User: How can a binder cover a surface that mixes oily methionines and aromatic rings with positively charged arginines? My target is Protein C10 from Neoptera, possibly just one domain of it, and my binder is a nanobody.

Target: MSYLANFNNENAKQILMDIIRCVNQPENSKKLSEAKASAGKEMILMMQHVFPLVMQLQLDVIKGHGFPGNREGLVQFSQLIREMERDDMEIARLRSQIRAIYLPPIAINTTNDILI

Starting nanobody: EVQLVESGGGVVQPGGSLRLSCAASGFTVSSYFMYWYRQAAGIERELIASILKDGRAVYVKSVKGRFTISRDNSENTMYLQMNSLRAEDTGLYYCAKSDSDDPLLGFYPLPEDLYWGQGTLVTVSS

Reply: It has to bury nonpolar surface without stranding charges away from water. All structures and binding effects here are predictions, and experiments might show otherwise. Numbering runs sequentially along each chain, without an antibody scheme. Each round is compared with the incumbent, the best design so far.

User: Say what L to K at position 104 of the binder does to the interaction.

Reply: It is predicted to loosen it. In the binder's CDR3 loop, L104 nestles against target F51, V54, M55 and Y102, whereas the lysine variant cannot be placed reliably. Burying a charge there is probably costly.

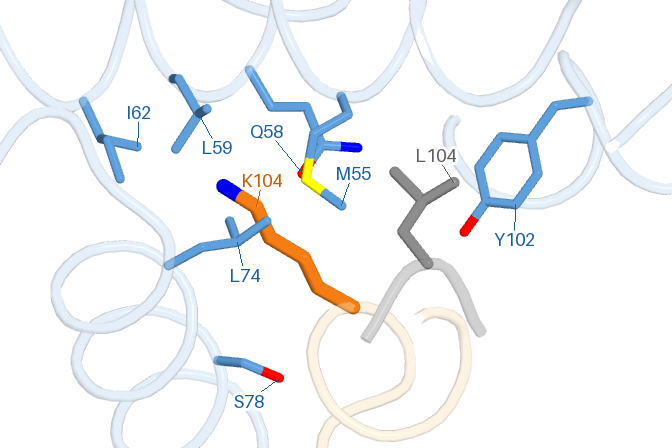
L to K at position 104, overlaid on the earlier pose near target M55, Q58 and Y102, with the old side chain gray, the new orange and target residues blue. Here and below, any dashes link polar atoms that lie close in one sampled model; the discussion ignores those that don't recur across predictions.

User: So if I introduce V to W at position 58, does binding go down?

Reply: No, predicted binding holds steady, and the incumbent stays. Either side chain at this CDR2 position lies against target M43 and M47, so the larger ring seems to fit without adding much.

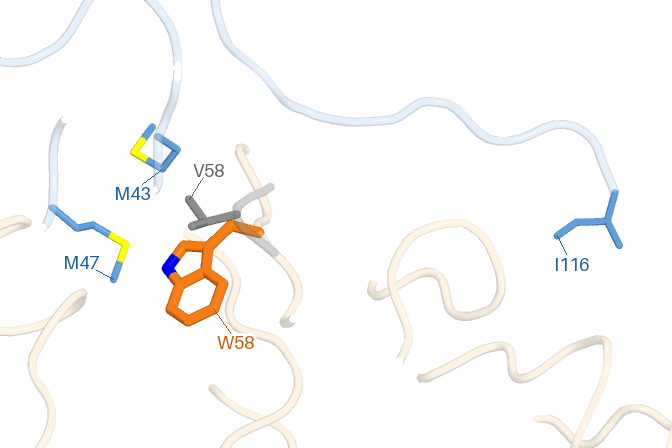
V to W at position 58, with target M43, M47 and I116.

User: Quick check on K to Y at position 53, D to L at 101 and L to N at 104: gain, loss, or wash?

Reply: A large predicted loss, with no dependable pose. Binder K53 sits near the like charge of target R99, but any relief may be outweighed by removing D101's salt bridges to target R82, R95 and R99 and making binder position 104 polar.

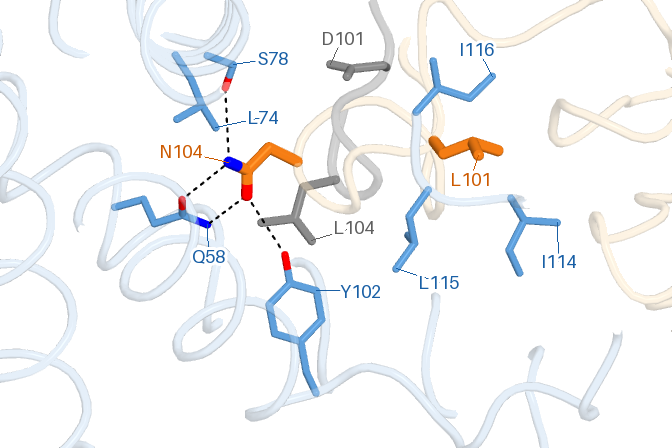
L to N at position 104 and D to L at 101, with target Q58, L74, S78 and Y102.

User: Will L to F at position 110 let the binder engage more strongly?

Reply: No, far less strongly, by prediction. Binder L110 rests against target R71. A rigid ring may fit poorly there, though the variant's placement is too uncertain to tell.

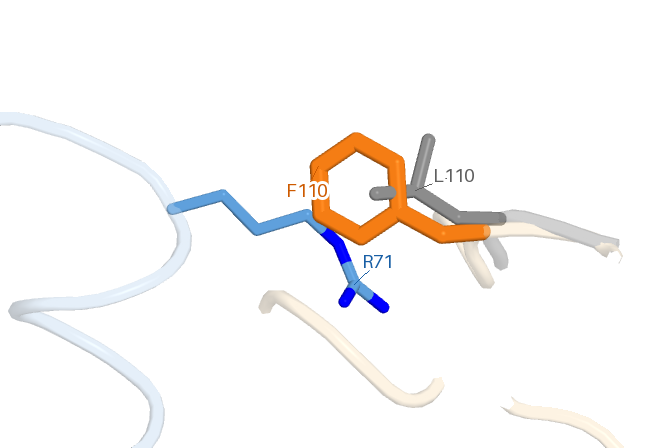
L to F at position 110, overlaid on the earlier pose beside target R71.

User: Say what P to G at position 103 does.

Reply: It greatly loosens the modelled interaction. The proline touches target R99, Y102 and L103, and no clear pose emerges with glycine, which offers no side chain and may leave the loop too flexible.

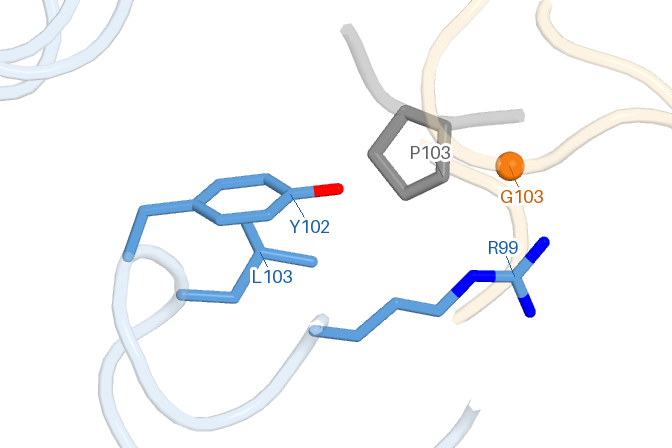
P to G at position 103, overlaid on the earlier pose near target R99, Y102 and L103.

User: If I introduce V to F at position 58, D to G at 101 and P to E at 103, does binding go down?

Reply: Yes, predicted binding drops. The original residues meet the target's methionines, its arginine cluster and the area around its Y102, respectively. Losing binder D101's salt bridges could matter, but the new contacts are unresolved and no substitution can be singled out.

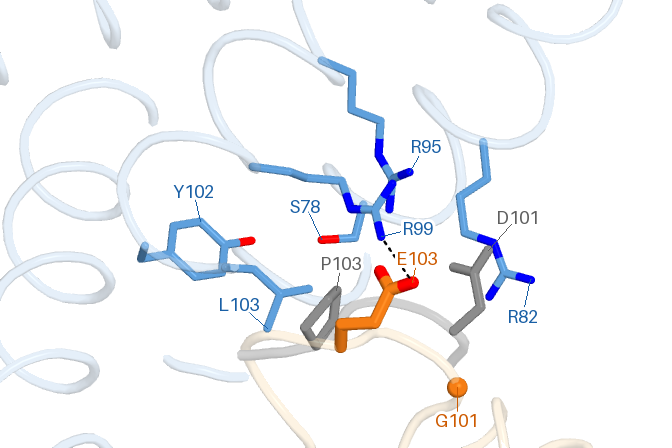
P to E at position 103 and D to G at 101, with target R82, R95, R99 and Y102.

User: F to W at position 107: gain, loss, or wash?

Reply: A predicted loss. Binder F107 fits against target M43, M47 and F51. Tryptophan yields no trustworthy pose, perhaps because it is too bulky for that patch.

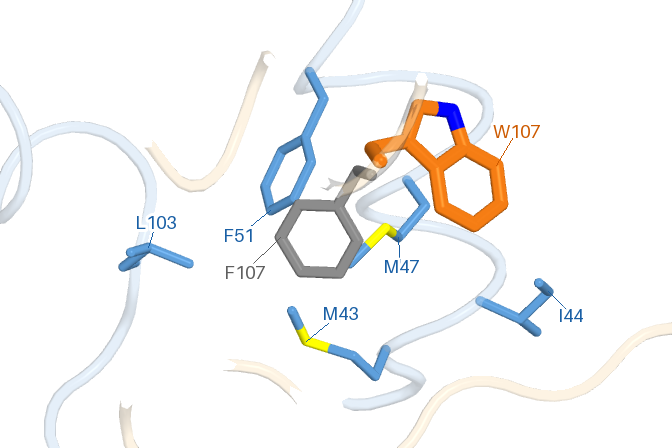
F to W at position 107, with target M43, M47 and F51.

User: Will D to Q at position 101 make the binder engage more strongly?

Reply: No, it is expected to engage less strongly. The variant's pose is uncertain, but a neutral amide cannot replace salt bridges to target R82, R95 and R99, which suggests the charge matters.

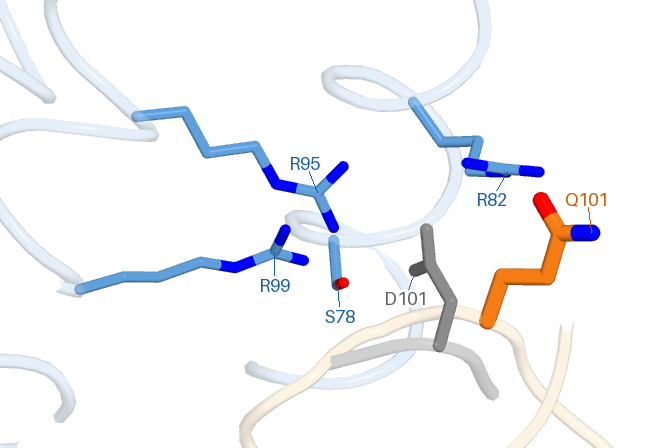
D to Q at position 101, overlaid on the earlier pose near target R82, R95 and R99.

User: Say what P to E at position 103, F to L at 107 and D to Y at 113 do together.

Reply: They greatly tighten the predicted interaction, and this design becomes the incumbent. Binder E103 replaces proline's packing with a salt bridge to target R99. The leucine keeps the contacts with target M43, M47 and F51 and adds L103, while the tyrosine lies against target R71, where aspartate made a salt bridge.

The pose shifts too: binder D102 pairs with target R95 and binder V60 meets target I44, while binder R56 loses its hydrogen bond to the target's P104 backbone. Better charge pairing may contribute, but the credit belongs to the set.

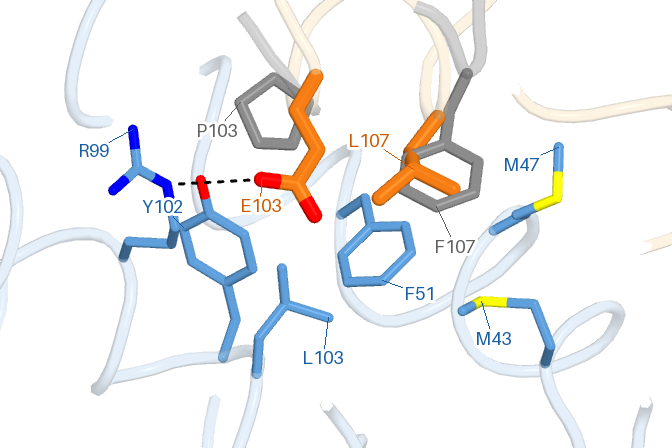
F to L at position 107 and P to E at 103, with target M43, M47, F51 and R99.

User: If I add Y to W at position 59, L to I at 104 and Y to F at 113, does binding go down?

Reply: Yes, computed binding drops sharply. Binder position 59 only grazes the target either way. Isoleucine keeps target Y102 but exchanges M55 for V54, and phenylalanine still meets target R71. Altered branching or the missing hydroxyl could be responsible.

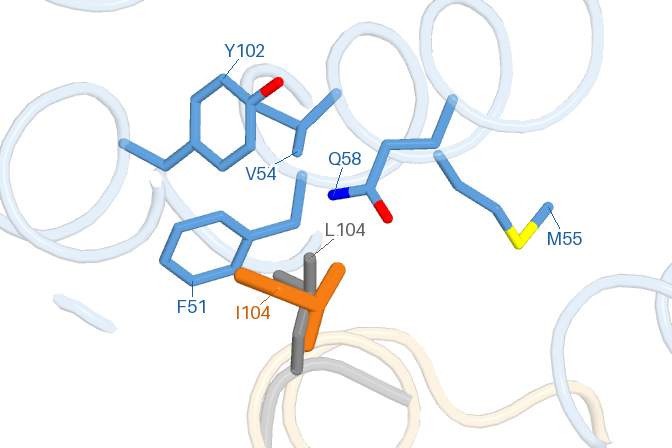
L to I at position 104, with target V54, M55 and Y102.

User: Quick check on S to G at position 98, D to P at 101 and L to P at 107: gain, loss, or wash?

Reply: A large predicted loss. Glycine gives up a faint touch on target R71, binder P101 cannot form the salt bridge to target R82, and binder P107 loses target M43, F51 and L103. The pose moves, possibly because the prolines reshape CDR3.

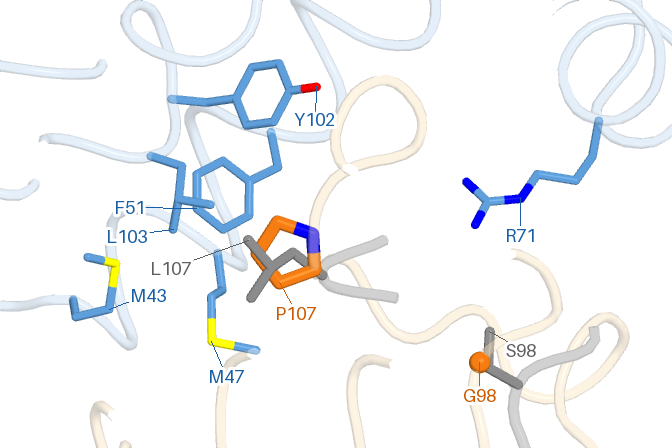
L to P at position 107 and S to G at 98, with target M47, F51, R71 and Y102.

User: Will V to I at position 58, D to N at 102 and L to K at 110 make it engage more strongly?

Reply: No, far less strongly in the prediction. Isoleucine retains target M43, I44 and M47 in a shifted pose. Asparagine hydrogen-bonds to target S78 but forfeits the salt bridge to R95, and lysine leaves target R71, plausibly repelled by its charge.

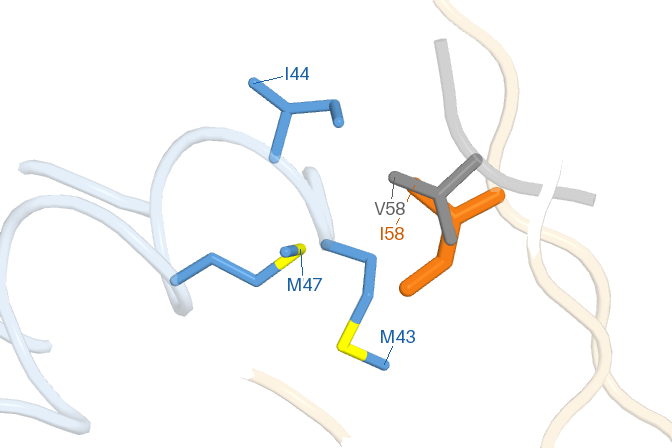
V to I at position 58, with target M43, I44 and M47.

User: Say what L to F at position 107 does to the interaction.

Reply: It is predicted to tighten it, giving a new incumbent that keeps E103 and Y113. The restored ring holds target M43, M47 and F51 and trades L103 for I106 and I114. Binder L52, R56 and V58 also gain contact with target I114. Phenylalanine seems to fill this patch better, so the earlier gain probably comes from the substitutions at 103, 113 or both.

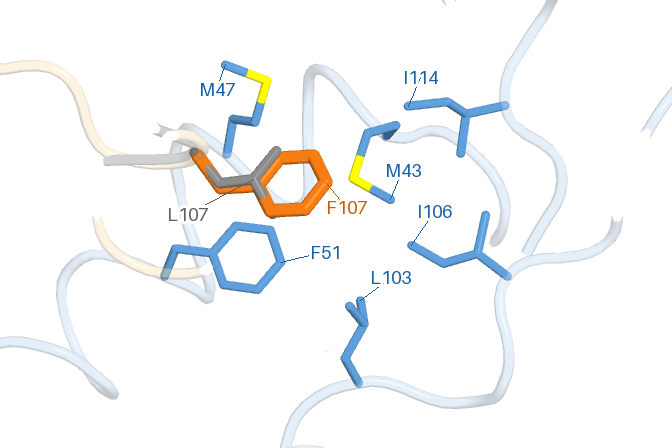
L to F at position 107, with target M43, M47, F51, I106 and I114.

User: If I introduce D to S at position 102, L to G at 104 and Y to Q at 108, does binding go down?

Reply: Yes, predicted binding falls steeply, with no reliable pose. The binder gives up the acid paired with target R95, the leucine against target F51, M55 and Y102, and the ring against target P52 and M55. Any of these could contribute.

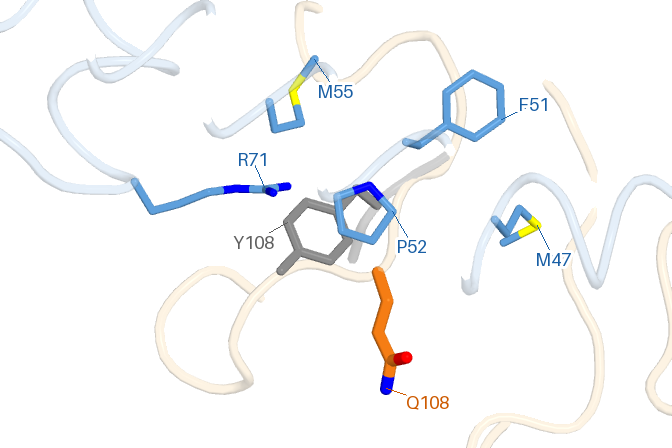
Y to Q at position 108, overlaid on the earlier pose near target P52, M55 and R71.

User: Y to H at position 113: gain, loss, or wash?

Reply: A large predicted loss. Both rings touch target R71, but binder L52, R56 and V58 lose target I114. Tyrosine may be the better partner for arginine's flat cation, though the local contacts do not explain so large an effect.

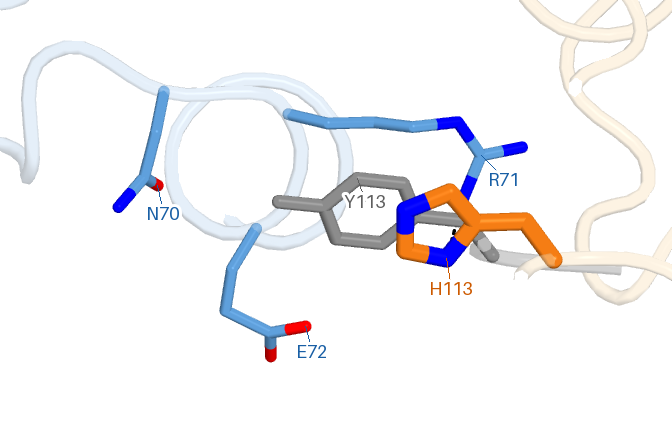
Y to H at position 113, with target N70, R71 and E72.

User: Will D to Y at position 101, L to A at 105 and L to P at 110 make it engage more strongly?

Reply: No, much less strongly, as modelled. Tyrosine touches target R82 without a salt bridge. Alanine keeps the backbone hydrogen bond to target R71 but no longer reaches M55 or L74, and binder position 110 moves from target R71 to M55 as the pose shifts. Both charge pairing and burial appear to suffer.

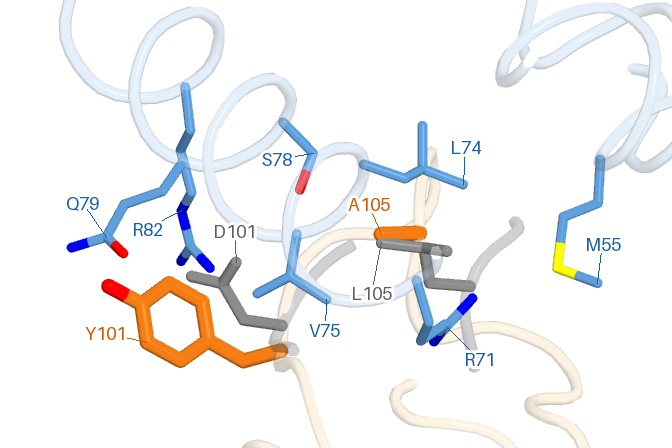
L to A at position 105 and D to Y at 101, with target M55, R71, V75 and R82.

User: Say what D to L at position 101, P to L at 109 and L to F at 110 do.

Reply: They greatly loosen the predicted interaction. Binder position 101 abandons its salt bridge with target R82 to lie against R71 and E72. Binder L109 presses on target M47, which proline only brushes, and binder position 110 leaves target R71 for P52 and M55. The new packing apparently cannot make up for what the shifted pose loses.

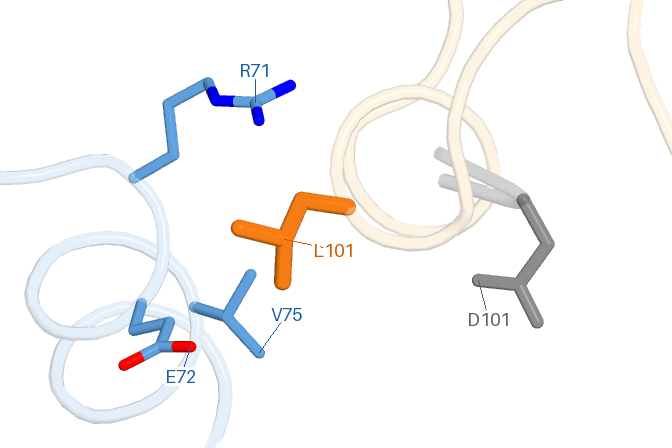
D to L at position 101, with the old binder overlaid on the new pose near target R71, E72 and V75.

User: If I introduce R to I at position 56, V to F at 58 and D to R at 99, does binding go down?

Reply: Yes, it is predicted to drop sharply, and the pose becomes uncertain. In the incumbent, R56 and V58 both touch target I114, and binder D99 forms a salt bridge with target R71. Reversing that charge likely causes repulsion, although the CDR2 substitutions may also matter.

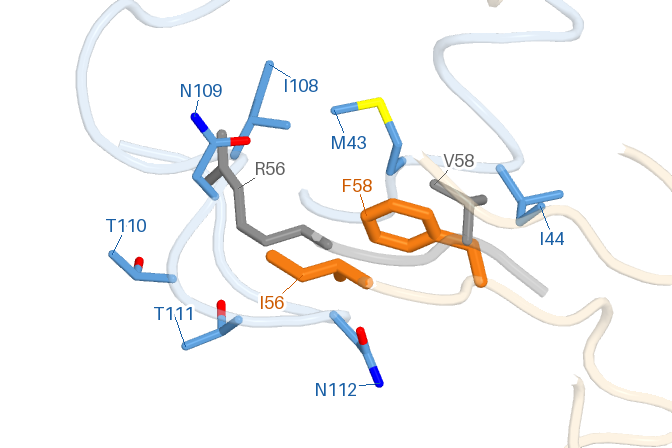
V to F at position 58 and R to I at 56, with target M43, I44, I108 and N112.

User: Which design comes out best overall?

Reply: The one with P to E at position 103 and D to Y at 113, with F107 restored. It is predicted to bind far better than the start.

Its sequence: EVQLVESGGGVVQPGGSLRLSCAASGFTVSSYFMYWYRQAAGIERELIASILKDGRAVYVKSVKGRFTISRDNSENTMYLQMNSLRAEDTGLYYCAKSDSDDELLGFYPLPEYLYWGQGTLVTVSS

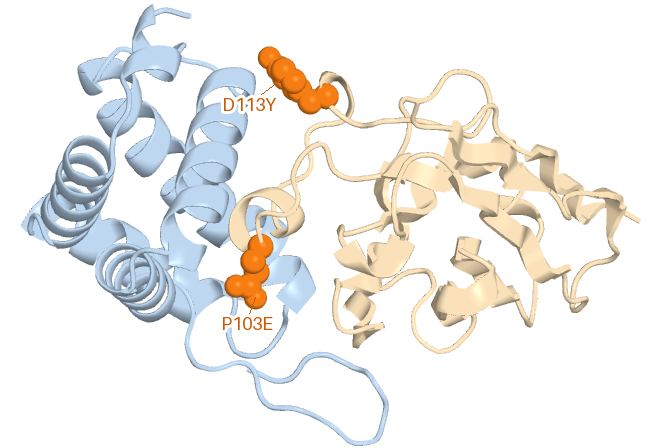
The final complex, with the target pale blue, the binder pale orange and side chains that differ from the start as orange spheres.

User: What does this target want from a binder?

Reply: The predictions favor a CDR3 that combines acids with closely fitted nonpolar side chains. Binder D99, D101, D102 and E103 pair with target R71, R82, R95 and R99, respectively. Leucines at binder positions 104 and 105 and tyrosine at 108 cover the surface around target M55, while phenylalanine at 107 suits the target's M43, M47 and F51 better than leucine or tryptophan does. Against target R71, they favor leucine at binder position 110 and tyrosine at 113. In CDR2, a nonpolar residue at 58 covers the target's methionines, with no evident reward for extra bulk.

They disfavor neutralizing or reversing those acids, a charge at 104, glycine at 103, phenylalanine at 110 and histidine at 113. The case for binder positions 99, 102, 105 and 108 is less certain, because it rests on contacts and combined substitutions.